The target is Lrub_2460, a UPF0125 protein from Legionella; the sequence here may cover only one domain of it. The site is a mostly helical patch, bordered by loops and by a strand that presents a lysine. The binder is a nanobody (VHH), numbered sequentially along its chain.

Target sequence: MLFVIGPRPCMVNVEIIYMDDAGGVFHKKLTLPSGASVGDAVSQSQLYIQYPETQQLPLGIFSKPVTTATRLREGDRIEVYRPLTIDPKQKRRERAKHAGGRNRQRG

Starting nanobody: EVQLVESGGGLVQPGRSLTLSCAASGFTVRYRAMGWYRQAPGKQRELVAAIDSDDINYADSVKGRFTISRDNAKNSIYLQMNSLRPEDTALYYCAAARLPGLAGLYWGQGTQVTVSS

Predicted structure:
Amino acid sequence: MLFVIGPRPCMVNVEIIYMDDAGGVFHKKLTLPSGASVGDAVSQSQLYIQYPETQQLPLGIFSKPVTTATRLREGDRIEVYRPLTIDPKQKRRERAKHAGGRNRQRG
Amino acid sequence: EVQLVESGGGLVQPGRSLTLSCAASGFTVRYRAMGWYRQAPGKQRELVAAIDSDDINYADSVKGRFTISRDNAKNSIYLQMNSLRPEDTALYYCAAARLPGLAGLYWGQGTQVTVSS
């Protein structure tokens, strides 16, 4: 029987991954203070800057839904999930629009 | 209250240089991913450069000519634009990732860069 007893680290290492419709991959590794949230990781990454469409997509860790308030643990991989309802024709149209963004940038 | 204030735009001749500045308030630039976008007349807004604590990324059209940087002490980011071309003419915007779960990005008002003989 192996017992795992260890001190909580001062830092946690996590990663963010997103795969877009065109086969592009966003992958960012971050080191954050213990107690940091999913939201802290996302806002410190270029995810929303490089892939504006992800700002409204759900997030998960190891196939479980999370929120931006979810506390991170060592080794967590934050995943961006695309809606299952996107069909191939819709996917093609969305890819054509990704470079320009939409009018959301004016608040 | 988050604010992003761009400055440094102007009219310059092709081949010359400009430095854009973006002063941030309401958050610390050290802990936020930020970027420069531009929008030319009749075109969609495009990402020019992005920066976070570890990584810098550039659009292919500006690689080798533009440099993004951050000064944590002045809570600002910069865009050094060298070898300017007429096609770089655009309104340049500073942007920052919003706090988690909020739609959109924070945007500045923009600073105009015009490259013309």

All structures and binding effects described here are computed predictions, not experimental measurements.

In the starting complex, CDR1 lies along target residues Ser43 to Gln46, while CDR2 forms hydrogen bonds to target Gln46 and salt bridges to target Lys28. The nanobody framework covers target Ile49 and Gln50, and CDR3 reaches target Gly39, Ser43, Tyr48, Gln55 and Thr68. Each design is built on and compared with the best one so far, called the template, which is initially the starting nanobody.

A103V in CDR3 gives a large predicted loss of binding. Binder Ala103 only grazes target Gln55 and Gln56, and with valine there the nanobody cannot be placed reliably on the target. The branched side chain may not fit the loop as it lies in this template, though such light contacts explain little.

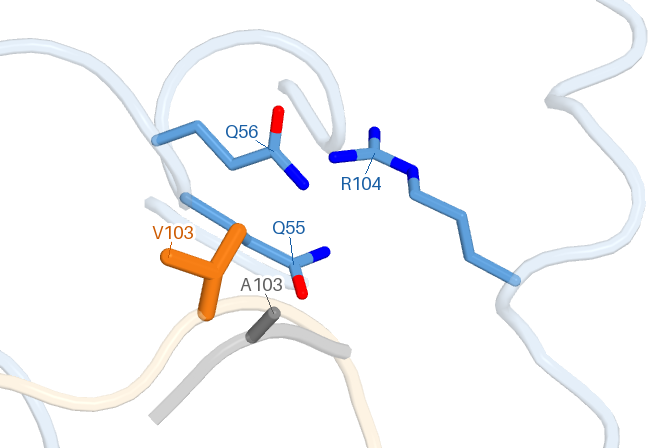
A103V laid onto the template's pose near target Gln55, Gln56 and Arg104, with the old side chain gray, the new one orange and target residues blue. These views use one predicted model apiece and draw its polar contacts as dashes; a bond that most other predictions lack is treated as absent in the text.

With D55G in CDR2, computed binding goes down sharply. Binder Asp55 forms a salt bridge with target Lys28, and its backbone makes a hydrogen bond to target Gln46. Glycine removes the charge and makes the backbone more flexible, either of which could explain why no dependable complex emerges.

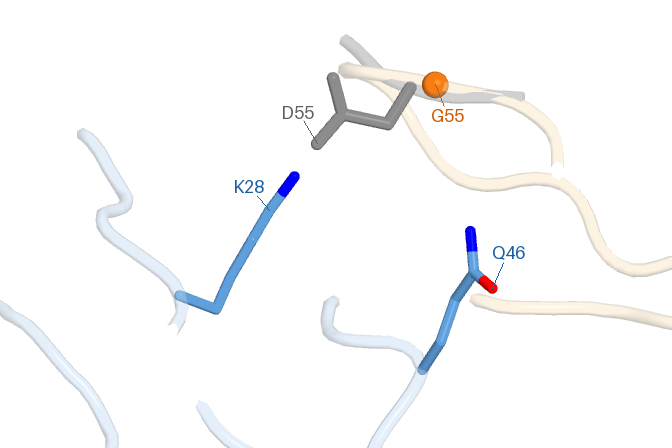
D55G with target Lys28 and Gln46.

A33Q in CDR1 is predicted to be severely damaging. Binder Ala33 shares a backbone-to-backbone hydrogen bond with target Ser43 and rests against Ser45 and Gln46. The variant has no well-defined binding mode, probably because two backbones this close leave room for a methyl group but not for glutamine.

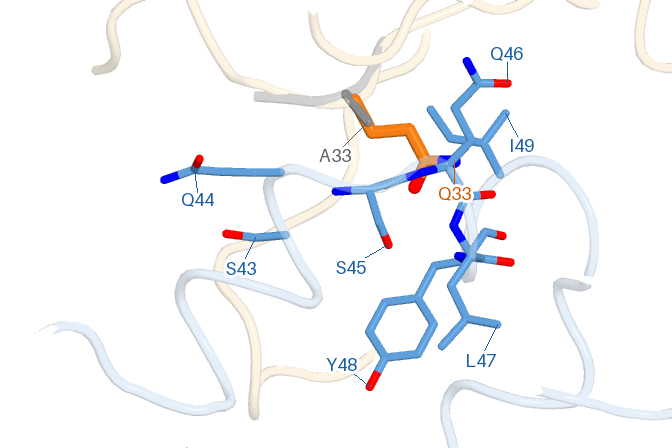
A33Q overlaid on the template's pose, with target residues Ser43 through Ile49.

G101Y in CDR3 greatly reduces predicted binding. Binder Gly101 makes only glancing contact with target Thr68, and the tyrosine variant's placement is uncertain. The loop may need a backbone shape that favors glycine, or may lack space for an aromatic ring.

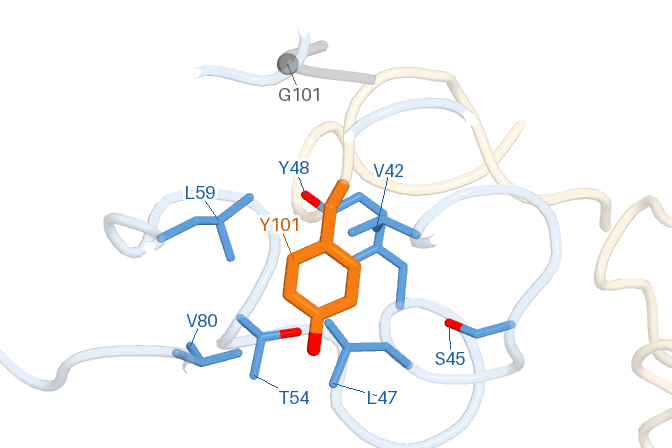
G101Y superposed on the template's pose, with target residues including Val42, Leu47, Tyr48 and Leu59.

A50S in CDR2 leaves predicted binding essentially unchanged. Binder Ala50 sits against target Gln46, and serine turns that contact into a hydrogen bond. The bond plausibly repays little more than the cost of taking the hydroxyl out of water. The template keeps alanine.

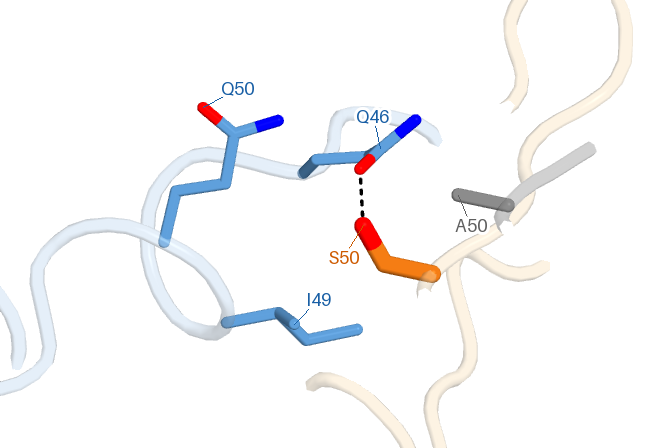
A50S beside target Gln46, Ile49 and Gln50.

With G35L+L105M, predicted affinity decreases steeply. Binder Gly35 in CDR1 just reaches target Ile49, and binder Leu105 in CDR3 leans on target Tyr48. No reliable pose is found after the change. Leucine could overfill the space at position 35, or flexible methionine could fit the tyrosine less well; the pair does not separate these effects.

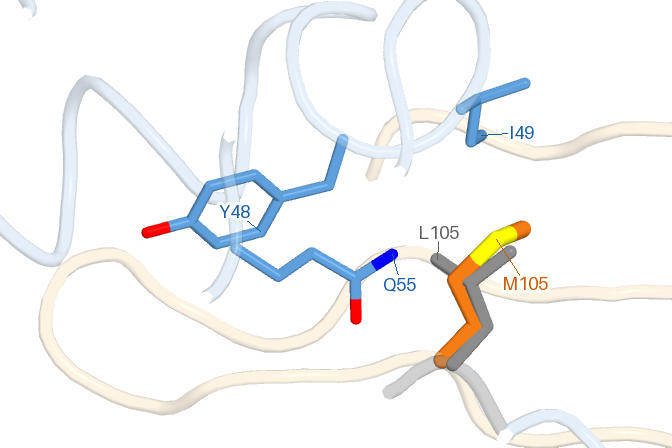
L105M laid onto the template's pose, with target Tyr48, Ile49 and Gln55.

R32T in CDR1 improves predicted binding, and this design becomes the template. Binder Arg32 lies against target Ser43, which the shorter threonine only brushes. The nanobody shifts, so that its Pro100 leaves target Gly39 and its Gly104 loses a backbone hydrogen bond to target Gln55. Lost contacts do not account for a gain; possibly removing a long, charged side chain lets the nanobody settle with less strain.

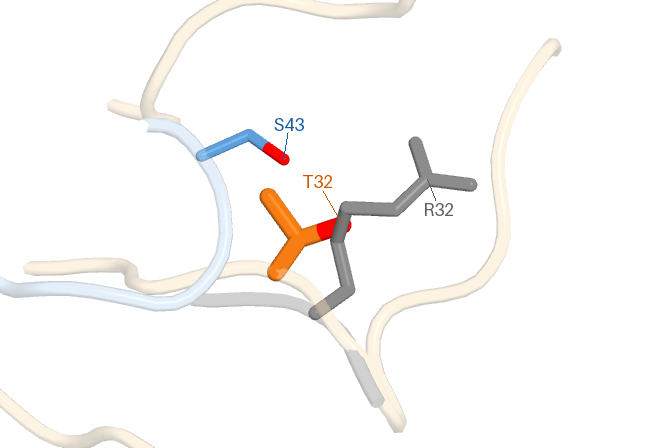
R32T next to target Ser43.

T32D+I56H brings a predicted loss. Binder Asp32 gains a hydrogen bond to target Ser43, while His56 in CDR2 stays as marginal to target Gln46 as the isoleucine it replaces. Elsewhere, binder Leu105 picks up target Pro52, and framework Leu47 loses target Ile49. Placing a carboxylate at the interface may cost more than its bond returns, but either substitution could be responsible.

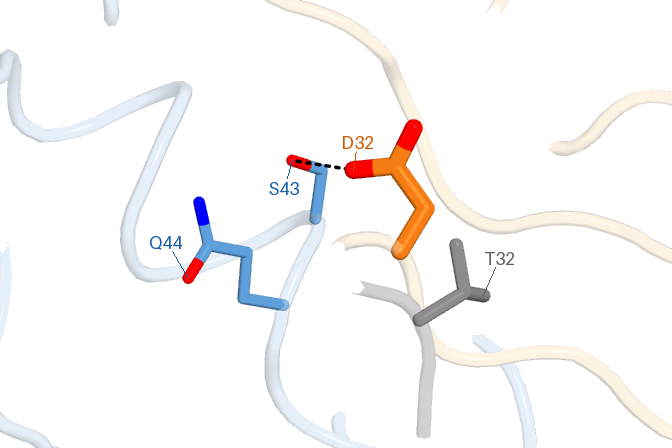
T32D with target Ser43 and Gln44.

For A50K+A95V, computed binding goes far down. Binder Ala50 is tucked against target Gln46, and binder Ala95, at the base of CDR3, lightly touches target Ile49. Enlarging both leaves no trustworthy model of the complex. Crowding is a reasonable inference, consistent with the tolerance for small serine at position 50, but it cannot be assigned to one site.

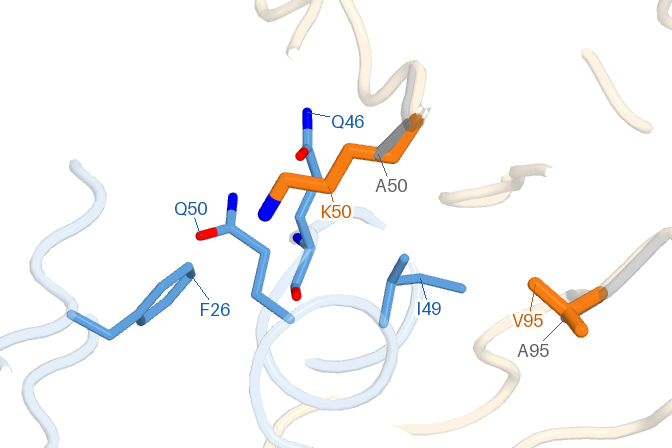
A50K+A95V overlaid on the template's pose, with target Phe26, Gln46, Ile49 and Gln50.

A103V, now on the template carrying Thr32, is predicted to be tolerated, with no clear gain, and is not kept. Where alanine skims target Gln55, valine nestles among target Gly39, Val42, Tyr48 and Thr68. Binder Leu105 gains target Pro52, but framework Tyr37 loses its packing against target Ile49, perhaps offsetting the benefit. The contrast with the same substitution in the starting nanobody suggests that the shift accompanying R32T makes room for valine.

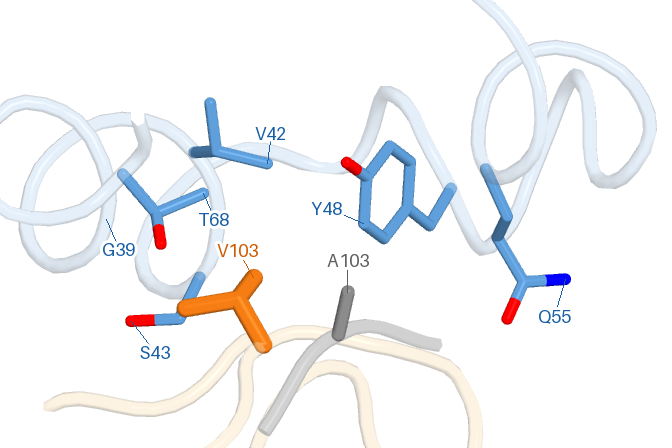
A103V among target Gly39, Val42, Ser43, Tyr48, Gln55 and Thr68.

G104A in CDR3 causes a large drop in predicted affinity. Binder Gly104 has only faint contact with target Tyr48 and Gln55, yet one added methyl group leaves the binding mode unresolved. Glycine probably matters here for the turn or close approach it permits.

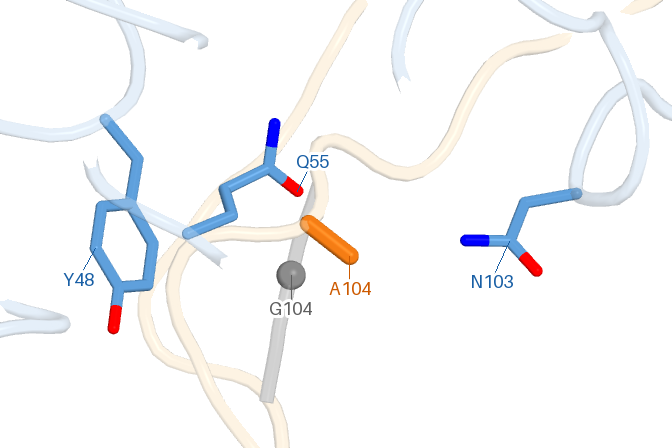
G104A superposed on the template's pose, with target Tyr48, Gln55 and Asn103.

D55G+Y106W is predicted to be highly damaging. Binder Gly55 keeps the backbone hydrogen bond to target Gln46 but loses the salt bridge to target Lys28, although binder Asp54 now presses against that lysine. Neither aromatic residue at CDR3 position 106 engages the target consistently. Given the result for D55G alone, losing the aspartate is the likelier cause, though tryptophan may contribute.

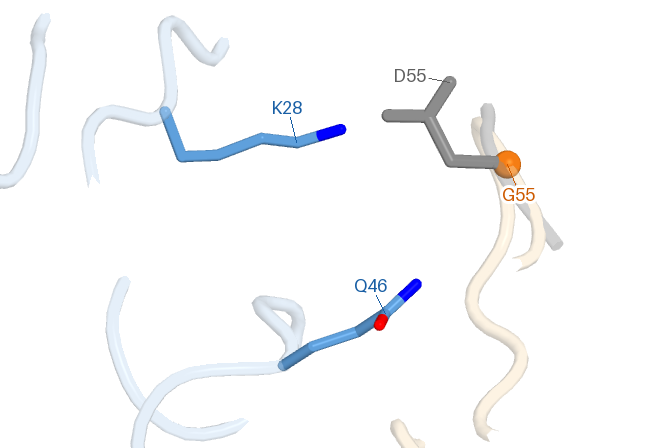
D55G shown against target Lys28 and Gln46.

After I56V, predicted binding is about the same, and the template stands. Both side chains sit at the fringe of target Gln46, so trimming one carbon from this CDR2 residue appears to remove nothing the interface uses.

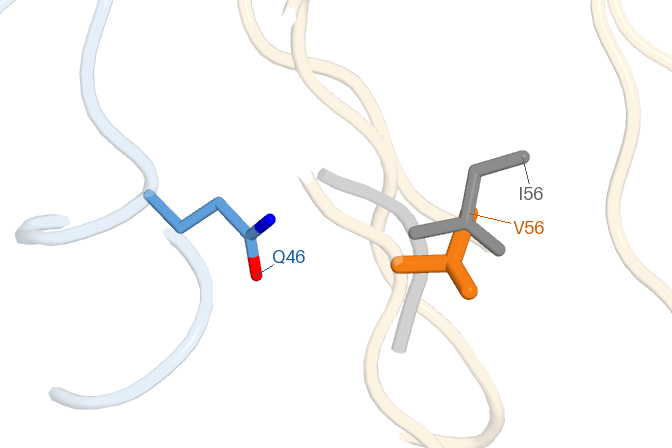
I56V near target Gln46.

R98I in CDR3 is predicted to be neutral and is not carried forward. Arginine and isoleucine alike scarcely reach target Ser43, which suggests that the binder does not need a positive charge here.

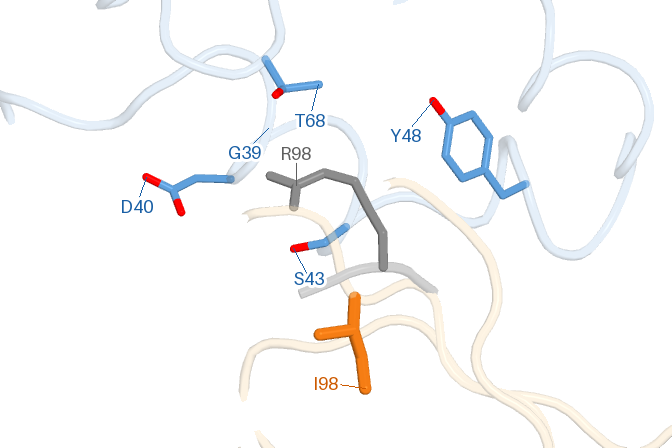
R98I with target Gly39, Asp40, Ser43, Tyr48 and Thr68.

A97V in CDR3 produces a heavy predicted loss. Binder Ala97 sits snugly against target Ser43, and the valine variant has no settled position on the target. Two extra methyl groups probably cannot fit without pushing the loop away from the helix.

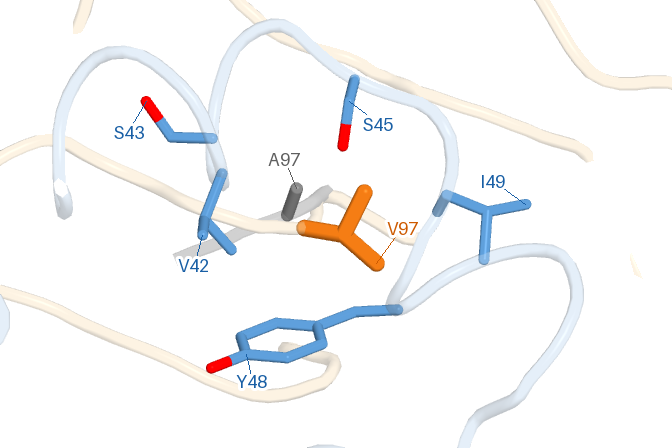
A97V laid onto the template's pose, with target Val42, Ser43, Ser45, Tyr48 and Ile49.

With R98V+A103V, computed binding goes up, and both substitutions enter the template. Binder Val98 remains peripheral to target Ser43, while Val103 trades alanine's slight contact with target Gln55 for packing against target Tyr48 and Thr68. The nanobody repositions: its Leu105 gains target Pro52, its Leu47 loses target Ile49, and its Ala97 no longer rests on target Ser43. Better nonpolar coverage around target Tyr48 may help. Since A103V alone is neutral on the same template, however, the gain seems to need Val98, by itself or in combination.

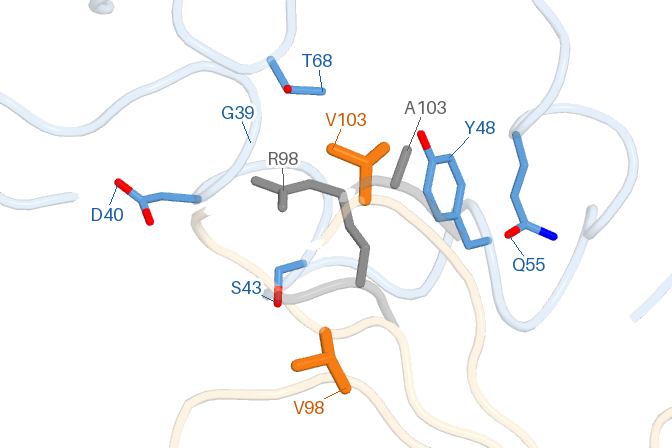
R98V+A103V with target Gly39, Asp40, Ser43, Tyr48, Gln55 and Thr68.

P100R in CDR3 is predicted to be advantageous and joins the template. Neither proline nor arginine holds a lasting contact with the target, but their neighbors change. Binder Gly101 gains a backbone hydrogen bond to target Thr68 as Val103 leaves that threonine, and binder Ala97 now meets target Ile49. The benefit is probably indirect, with the loss of proline's rigid ring letting the loop adjust.

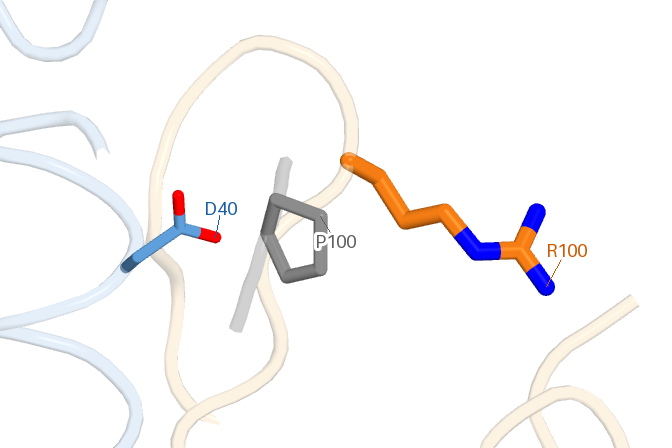
P100R with target Asp40.

With Y31A+G35V, both in CDR1, predicted binding is strongly reduced. Binder Tyr31 lies against target Gln44, and binder Gly35 is just within reach of target Ile49. The variant cannot be positioned with any certainty. Losing the aromatic contact, crowding position 35, or both could be the cause.

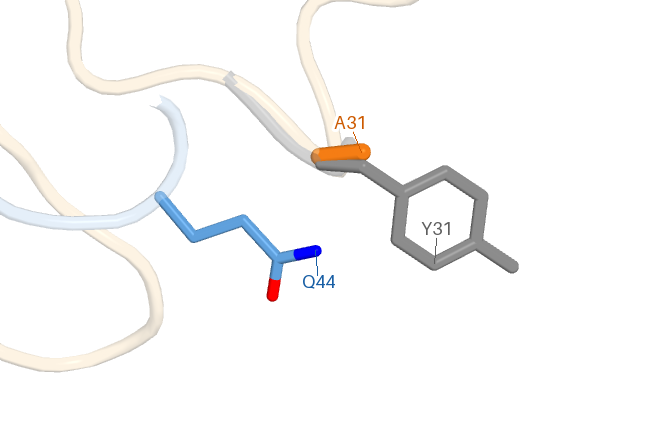
Y31A overlaid on the template's pose, with target Gln44.

The best design overall carries R32T+R98V+P100R+A103V. Its predicted binding is greatly improved over the starting nanobody, and its interface is modelled with confidence.

Final nanobody: EVQLVESGGGLVQPGRSLTLSCAASGFTVRYTAMGWYRQAPGKQRELVAAIDSDDINYADSVKGRFTISRDNAKNSIYLQMNSLRPEDTALYYCAAAVLRGLVGLYWGQGTQVTVSS

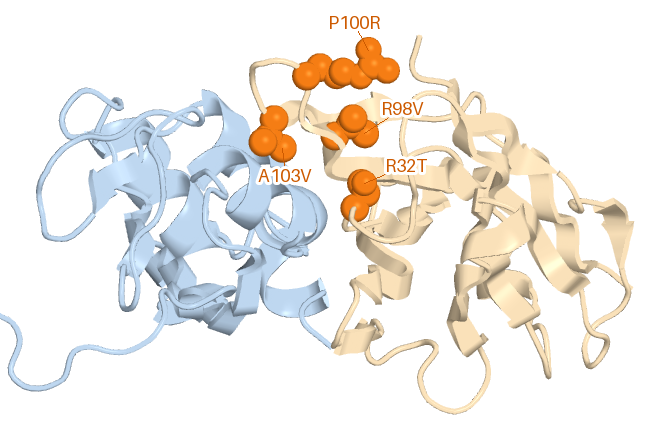
The whole final complex, with the target pale blue, the nanobody pale orange and the side chains that differ from the start as orange spheres.

Against this target, the predictions favor an acidic, polar CDR2. Binder Asp52, Asp54 and Asp55 pair with target Lys28, while Asp52, Asn57 and the Asp55 backbone form hydrogen bonds to target Gln46. Along target Ser43 to Ile49 they favor a close fit, with alanines at binder positions 33 and 97 whose backbones bond to Ser43. Binder Tyr31 covers target Gln44, and framework Tyr37 and Leu47 engage target Ile49 and Gln50, respectively.

In CDR3, the preferred contacts are largely aliphatic: binder Leu99 on target Gly39 and Asp40, and binder Val103 and Leu105 around target Tyr48. Val103 is tolerated only once Thr32 is present, and is part of a predicted gain only alongside Val98. Arginine is favored over proline at binder position 100.

The predictions argue against replacing binder Asp55 with glycine, and against enlarging Ala33, Ala97, Gly101 or Gly104. Bulky residues at binder positions 35, 50 and 95 are also suspect, although that evidence comes only from paired substitutions.